# Side-chain recognition between a nanobody and PYR1

The nanobody covered a surface of the Arabidopsis thaliana abscisic acid receptor PYR1 where a helix rich in nonpolar side chains runs beside several loops. All structures and binding outcomes described here were predicted by computation, and none came from an assay.

Target sequence: MPSELTPEERSELKNSIAEFHTYQLDPGSCSSLHAQRIHAPPELVWSIVRRFDKPQTYKHFIKSCSVEQNFEMRVGCTRDVIVISGLPANTSTERLDILDDERRVTGFSIIGGEHRLTNYKSVTTVHRFEKENRIWTVVLESYVVDMPEGNSEDDTRMFADTVVKLNLQKLATVAEAMARNSGDGSGSQVT

Starting nanobody: EVQLVESGGGLVQPGGSLTLSCAASGFISSYDIMAWYRQAPGKKRELVAAIVGASITAYMDSVKGRFTISRDNAKNSVYLQMNSLRAEDTAVYYCARLYRAEFFFISWGQGTLVTVSS

Backbone model:
Amino acid sequence: MPSELTPEERSELKNSIAEFHTYQLDPGSCSSLHAQRIHAPPELVWSIVRRFDKPQTYKHFIKSCSVEQNFEMRVGCTRDVIVISGLPANTSTERLDILDDERRVTGFSIIGGEHRLTNYKSVTTVHRFEKENRIWTVVLESYVVDMPEGNSEDDTRMFADTVVKLNLQKLATVAEAMARNSGDGSGSQVT
Amino acid sequence: EVQLVESGGGLVQPGGSLTLSCAASGFISSYDIMAWYRQAPGKKRELVAAIVGASITAYMDSVKGRFTISRDNAKNSVYLQMNSLRAEDTAVYYCARLYRAEFFFISWGQGTLVTVSS
């Protein structure tokens, strides 16, 4: 349970964590769960994270993202990502595993690339909160990945956790900026 | 190969400020993630703040608004300005360079102790 959530948020999210963010770990694998509060409507946040073909809009380190001609966004489709990492650009081939617009759940696996994480799978869920006419969002993102033999405090885990946190913060920044612009530019003019 | 040396830790009163510095022994790519982590007694090491390039930043929620990470490429240095310090900020603070080669790697500094106590 992410420690940055309020008790109310934790209570509301408990069942979703159990359903979507709980892993049976094989020996030599690990999982992690992160949460990000976003002061924007969940519909807007979901409109960003559901775009499997446009991860660069809310993720760092993406030089480009390519999908096949006549791309249709459905389970089983793939994306080829070129990542910037301080060395010559590297590739990652990723497959969409889950896209559920009703429940706002998406997930993907890294299935190939020059520097792919071994058996990396990720799930993201988007959750609505509302109190006293204020609407906000909590995004949950979890992953499971194999850890290389011979280490228990793997640089891979800490690197992945840092990247997930940075990307969730960028998502928050982008979504909050879009929410402000929609509120300012929608013709209602903060009245 | 790039070595990181932290400085600026010390004892400070609650509500006080400190600036941590991290000097790198060589060039740090704008694509590397530079970060501050901390480890409080009996706790696991945790991310405090991270920066990519000149201005892409993230912070743990408990320090947001109080801490500022920044980077000076001319000096190969990364800074953490810590304001409104609280007892719970007491930890060893580590500078880290997160970069990619064949695998994902982290280079760590040796750490600098920050103690917030009256």

Residues are numbered sequentially along each chain, not by an antibody scheme. Every substitution was in the binder, in its framework or a complementarity-determining region (CDR). Each mutant was compared with the baseline, the best design so far, and was carried forward only where stated.

## A58V

With A58V introduced, the binder was predicted to be neither tighter nor weaker. In CDR2, Ala58 lay against target Leu166 and Gln169. Valine kept both and reached Lys165, but binder Ala50 lost touch with Leu166, suggesting an even exchange.

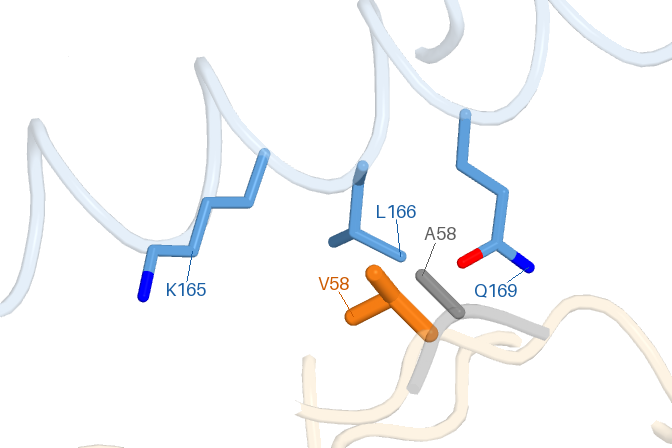
A58V, with the old side chain gray, the new one orange, and target Lys165, Leu166 and Gln169 blue. Here and below, any dashes link polar atoms that lie close in one sampled model; the text counts only contacts that most of the models share.

## R100G

When R100G was applied, modelled binding weakened. Arg100 in CDR3 had rested on target Ser85, whereas glycine made a backbone hydrogen bond to Gly86. Binder Arg45 and Ile106 also lost helix contacts, perhaps because a more flexible CDR3 seated the nanobody less well.

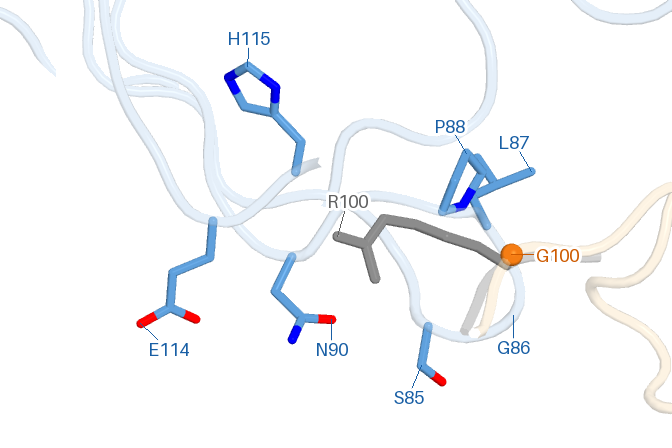
R100G beside target Ser85, Gly86, Leu87 and Pro88.

## L98V

L98V yielded a far looser binder in the prediction. Leu98 in CDR3 had bridged target Phe159 and Thr162. Valine met Pro88, Met158 and Phe159 in a shifted pose, while binder Tyr31 and Ile33 lost their packing. Leucine's extra reach probably helped set the position of the whole nanobody.

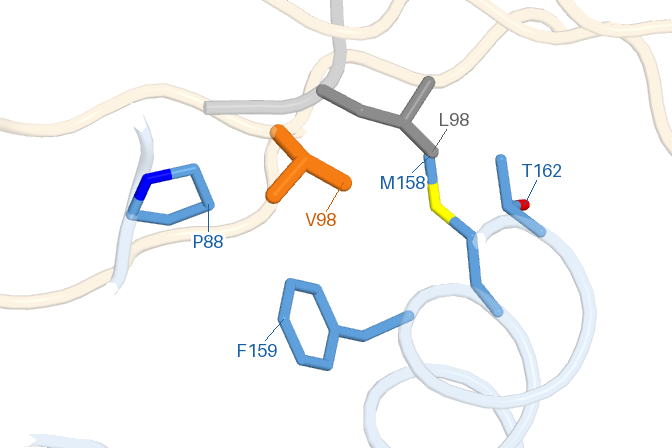
L98V with target Pro88, Met158, Phe159 and Thr162.

## I106N

The I106N substitution seemed to hurt predicted binding. Ile106 in CDR3 had covered target Asp155, Met158 and Phe159. Asparagine kept Met158 and hydrogen-bonded to the Asp155 backbone, but gave up Phe159. The polar bond apparently did not repay the lost nonpolar contact.

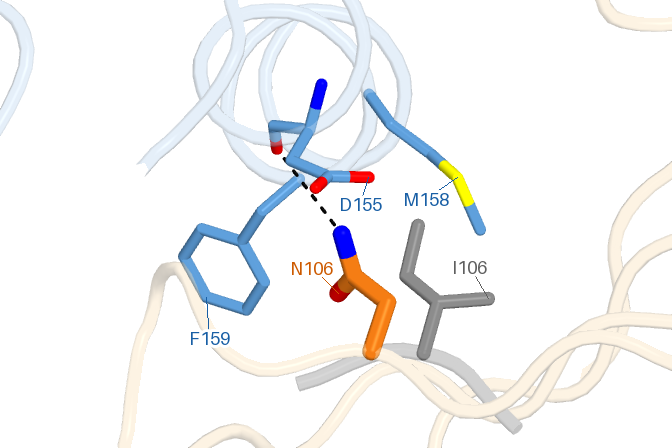
I106N with target Asp155, Met158 and Phe159.

## Y99T

Introducing Y99T left computed affinity about the same. Tyr99 in CDR3 only grazed target Ser85 and Phe159, and threonine still brushed Phe159, so the aromatic ring appeared dispensable.

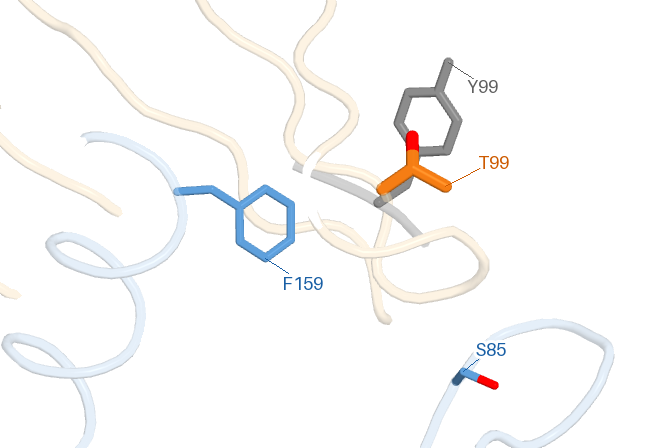
Y99T near target Ser85 and Phe159.

## F104R

Once F104R was introduced, the nanobody became a weaker binder in the model. Phe104 in CDR3 had lain against target Leu117 and Phe159. Arginine replaced that packing with backbone hydrogen bonds to Arg116 and Asn151, the pose moved, and several CDR1 contacts were lost. A charged group was probably ill suited to this nonpolar site.

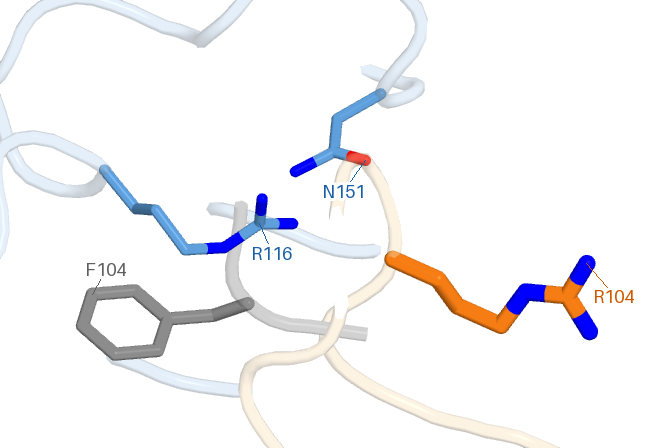
F104R with target Arg116 and Asn151, the old binder superimposed on the new pose.

## F104P

With F104P applied, binding was expected to persist essentially unchanged. Proline also gave up target Leu117 and Phe159, and merely skimmed Asn151 and Asp155. The contacts did not explain this tolerance, but it suggested that arginine's penalty involved more than loss of the ring.

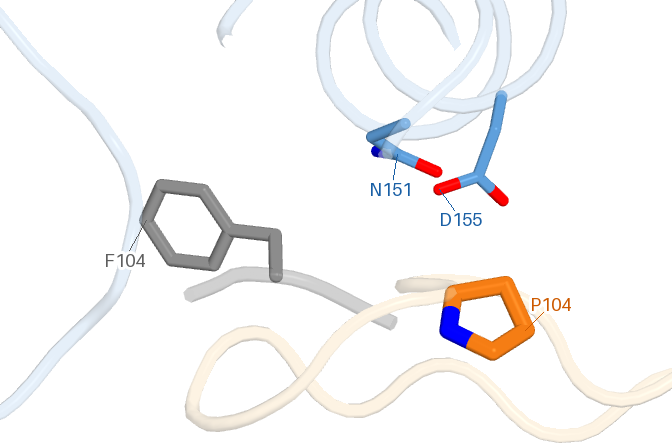
F104P with target Asn151 and Asp155, the old binder superimposed on the new pose.

## Y31F

Y31F produced a binder predicted to be looser. In CDR1, Tyr31 had touched target Ile84, and phenylalanine added Ser85 and Gly86. Elsewhere, binder Arg45 and Ile106 each lost a helix contact. The local packing offered no clear reason why removing the hydroxyl mattered.

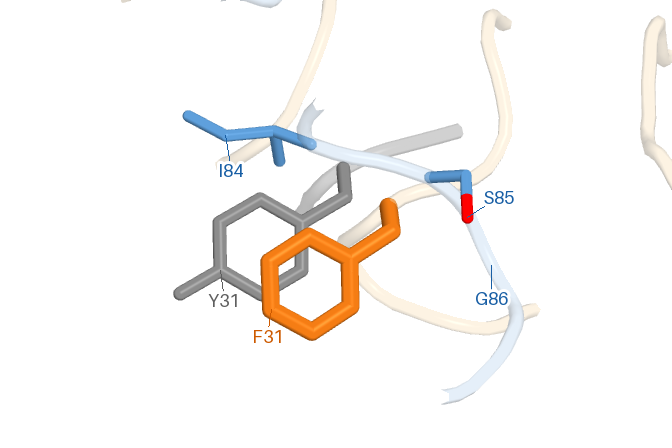
Y31F beside target Ile84, Ser85 and Gly86.

## E102L

The E102L substitution appeared to help predicted binding, and this mutant became the baseline. Glu102 in CDR3 had no stable partner. Leucine settled against target Val83, Asn90 and His115, and its backbone hydrogen-bonded to that of Arg116. Neighbouring binder residues Arg100 and Ala101 gained contacts too. Leucine is easier to bury than a carboxylate, which plausibly let CDR3 sit closer.

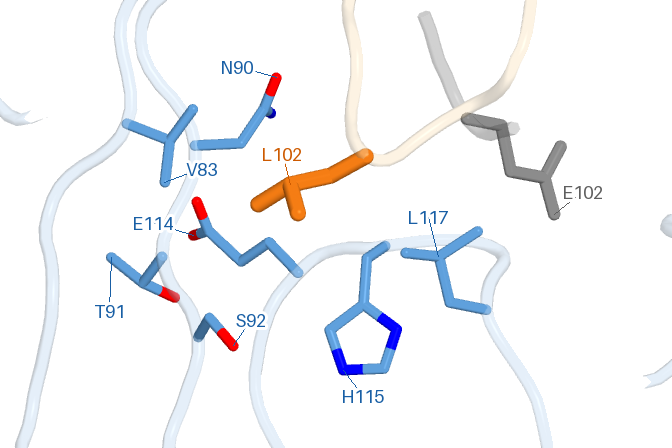
E102L with target Val83, Asn90 and His115, the old binder superimposed on the new pose.

## Y99L

Introducing Y99L into the new baseline preserved its predicted affinity. Leucine retained only tyrosine's glancing contact with target Phe159, and binder Arg100 exchanged partners without evident benefit. Like threonine, leucine seemed an adequate stand-in for the ring.

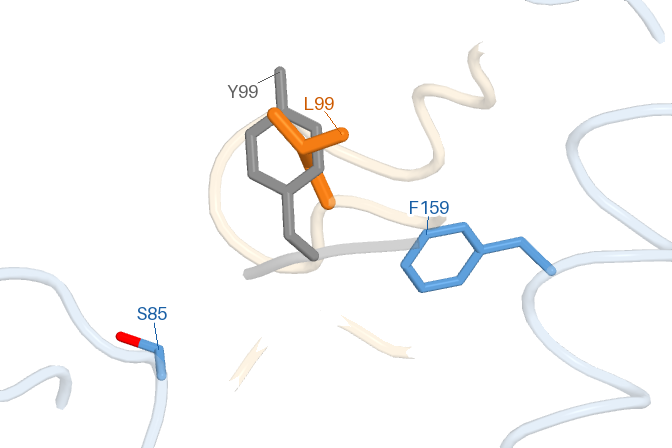
Y99L near target Ser85 and Phe159.

## A101W

Once A101W was introduced, modelled binding was neither tighter nor weaker. Ala101 in CDR3 had touched target Phe159 and made a backbone hydrogen bond to Ser85. Tryptophan spread across Phe61, Val83, Ser85, Phe159 and Val163, but that bond disappeared, as did one from binder Arg100 to Ser85. These losses may have cancelled the added packing.

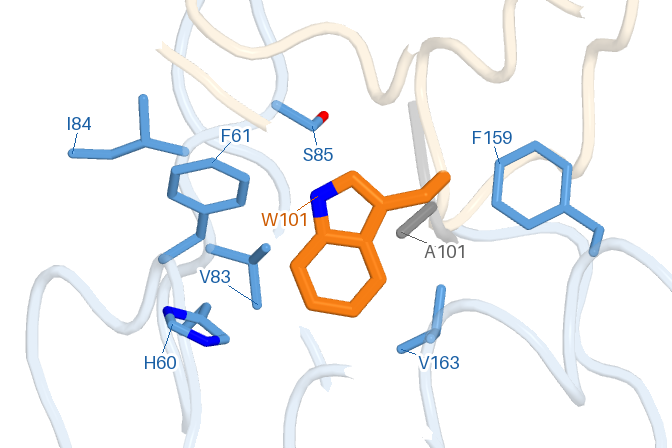
A101W among target Phe61, Val83, Ser85, Phe159 and Val163.

## F104M

When F104M was applied, predicted binding strengthened slightly, and the substitution joined E102L in the baseline. Phe104 by then contacted target Leu117, Pro148, Thr156, Phe159 and Ala160, with a backbone hydrogen bond to Asn151. Methionine kept all of these, while binder Leu102 gained target Thr91 and Ser92. A flexible nonpolar chain may have eased the fit of the loop.

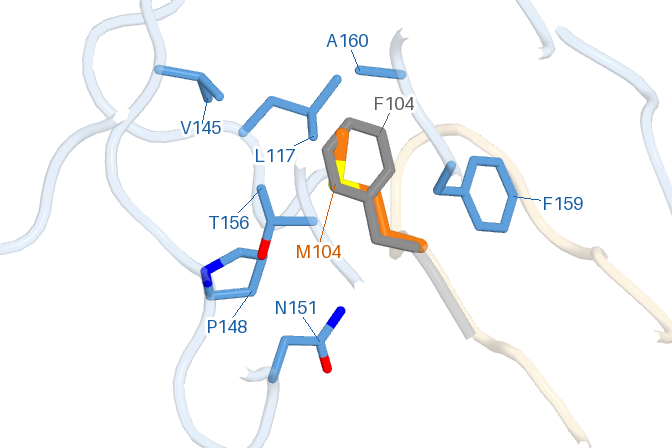
F104M among target Leu117, Pro148, Asn151, Thr156, Phe159 and Ala160.

## F103Q

F103Q yielded a binder computed to be equivalent to the baseline. Phe103 in CDR3 had lain across target Asn90, Glu114, His115 and Arg116. Glutamine kept the His115 contact and a backbone hydrogen bond to Arg116, and bonded to the backbones of Ala89 and Glu114. Polar contacts apparently made up for lost packing.

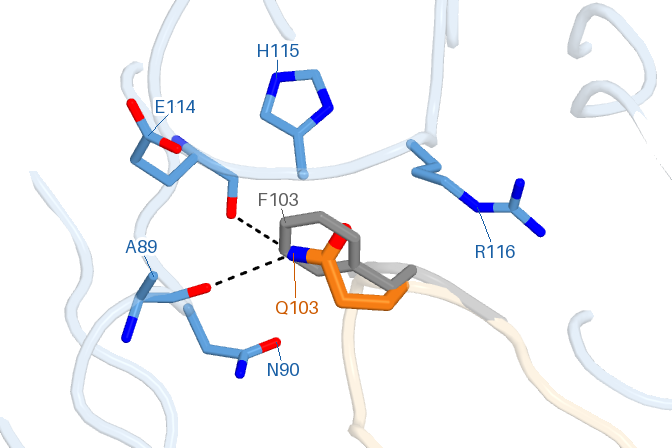
F103Q with target Ala89, Asn90, Glu114, His115 and Arg116.

## Y99A

The Y99A substitution seemed to impair modelled binding. Tyrosine had only skirted target Ser85, Gly86 and Phe159, and alanine still brushed Phe159. However, binder Tyr31 and Arg100 lost their backbone pairing with target Gly86 and Ser85. Since threonine and leucine were tolerated on earlier baselines, some bulk here may have supported the binder's loops.

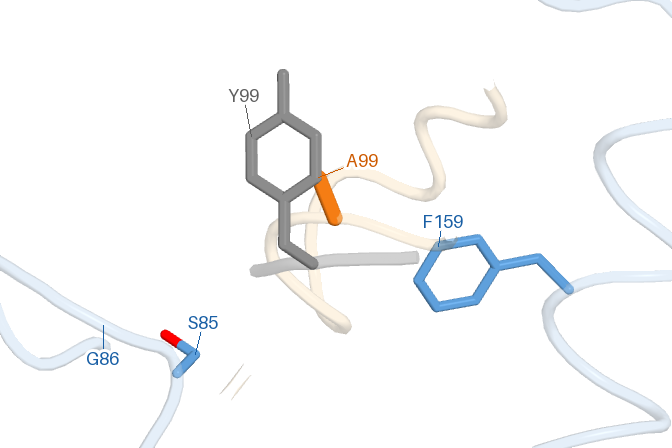
Y99A near target Ser85, Gly86 and Phe159.

## A101V

Introducing A101V raised predicted affinity slightly, and the mutant became the baseline. Valine kept alanine's contact with target Phe159 and added packing against Phe61, Ser85 and Val163. Unlike tryptophan, it preserved the backbone hydrogen bond to Ser85, suggesting that it filled the space without displacing the loop.

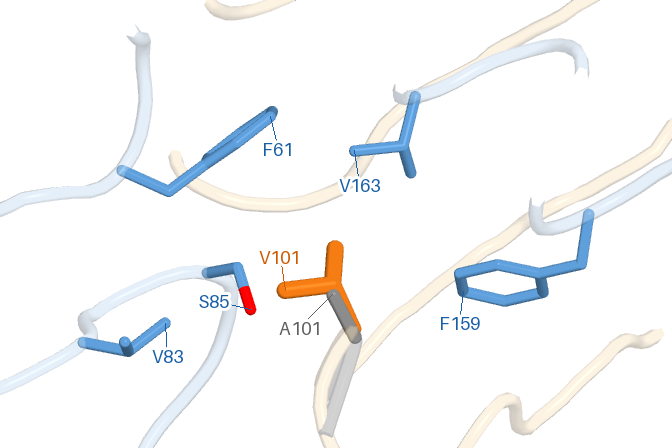
A101V among target Phe61, Val83, Ser85, Phe159 and Val163.

## F103Q on the Val101 baseline

With F103Q introduced alongside Val101, the binder was again predicted to be neither tighter nor weaker. Glutamine gave up the ring's packing, kept the backbone hydrogen bond to target Arg116 and added a bond to the Glu114 backbone. The position appeared to accept either chemistry.

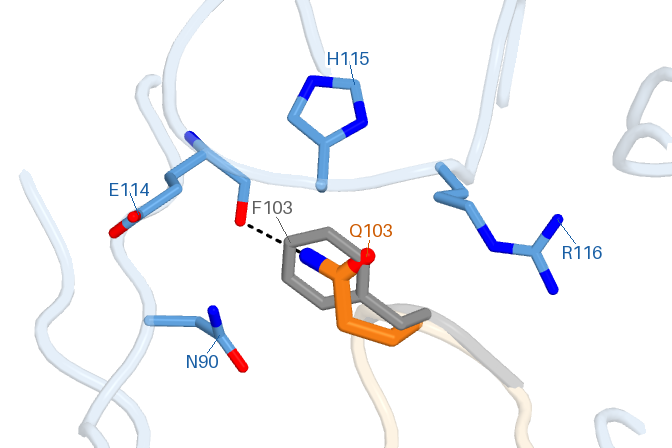
F103Q with target Asn90, Glu114, His115 and Arg116.

## E102L/F104M/A101V

The best design of the series carried E102L/F104M/A101V and was predicted to bind far better than the starting nanobody.

Final nanobody: EVQLVESGGGLVQPGGSLTLSCAASGFISSYDIMAWYRQAPGKKRELVAAIVGASITAYMDSVKGRFTISRDNAKNSVYLQMNSLRAEDTAVYYCARLYRVLFMFISWGQGTLVTVSS

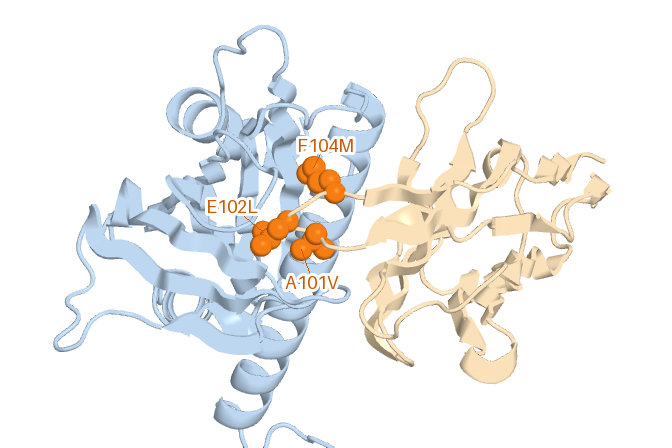
The final complex, with PYR1 pale blue, the nanobody pale orange, and the E102L/F104M/A101V side chains as orange spheres.

## What PYR1 asked of a binder

The predictions favored a largely nonpolar CDR3 joining the target's helix to its loops. Binder Leu98, Val101, Met104 and Ile106 converged on target Phe159, while Leu102, the clearest single gain, reached target Val83 and His115. Backbone hydrogen bonds to target Ser85, Arg116 and Asn151 accompanied this packing. Binder Ile33 and framework residues Tyr37, Arg45, Leu47 and Trp108 also met the helix, but were not varied.

The favored binder side chains were leucine at 98 and 102, isoleucine at 106, tyrosine at 31 and arginine at 100, with slight preferences for valine at 101 and methionine at 104. Position 58 accepted alanine or valine, 99 tyrosine, threonine or leucine, and 103 phenylalanine or glutamine.

The predictions argued most strongly against shortening Leu98 to valine. They also disfavored phenylalanine at 31, alanine at 99, glycine at 100, glutamate at 102, arginine at 104 and asparagine at 106. Extra contact alone was no guarantee of gain, and nonpolar bulk seemed most useful where it left the backbone hydrogen bonds of CDR3 intact.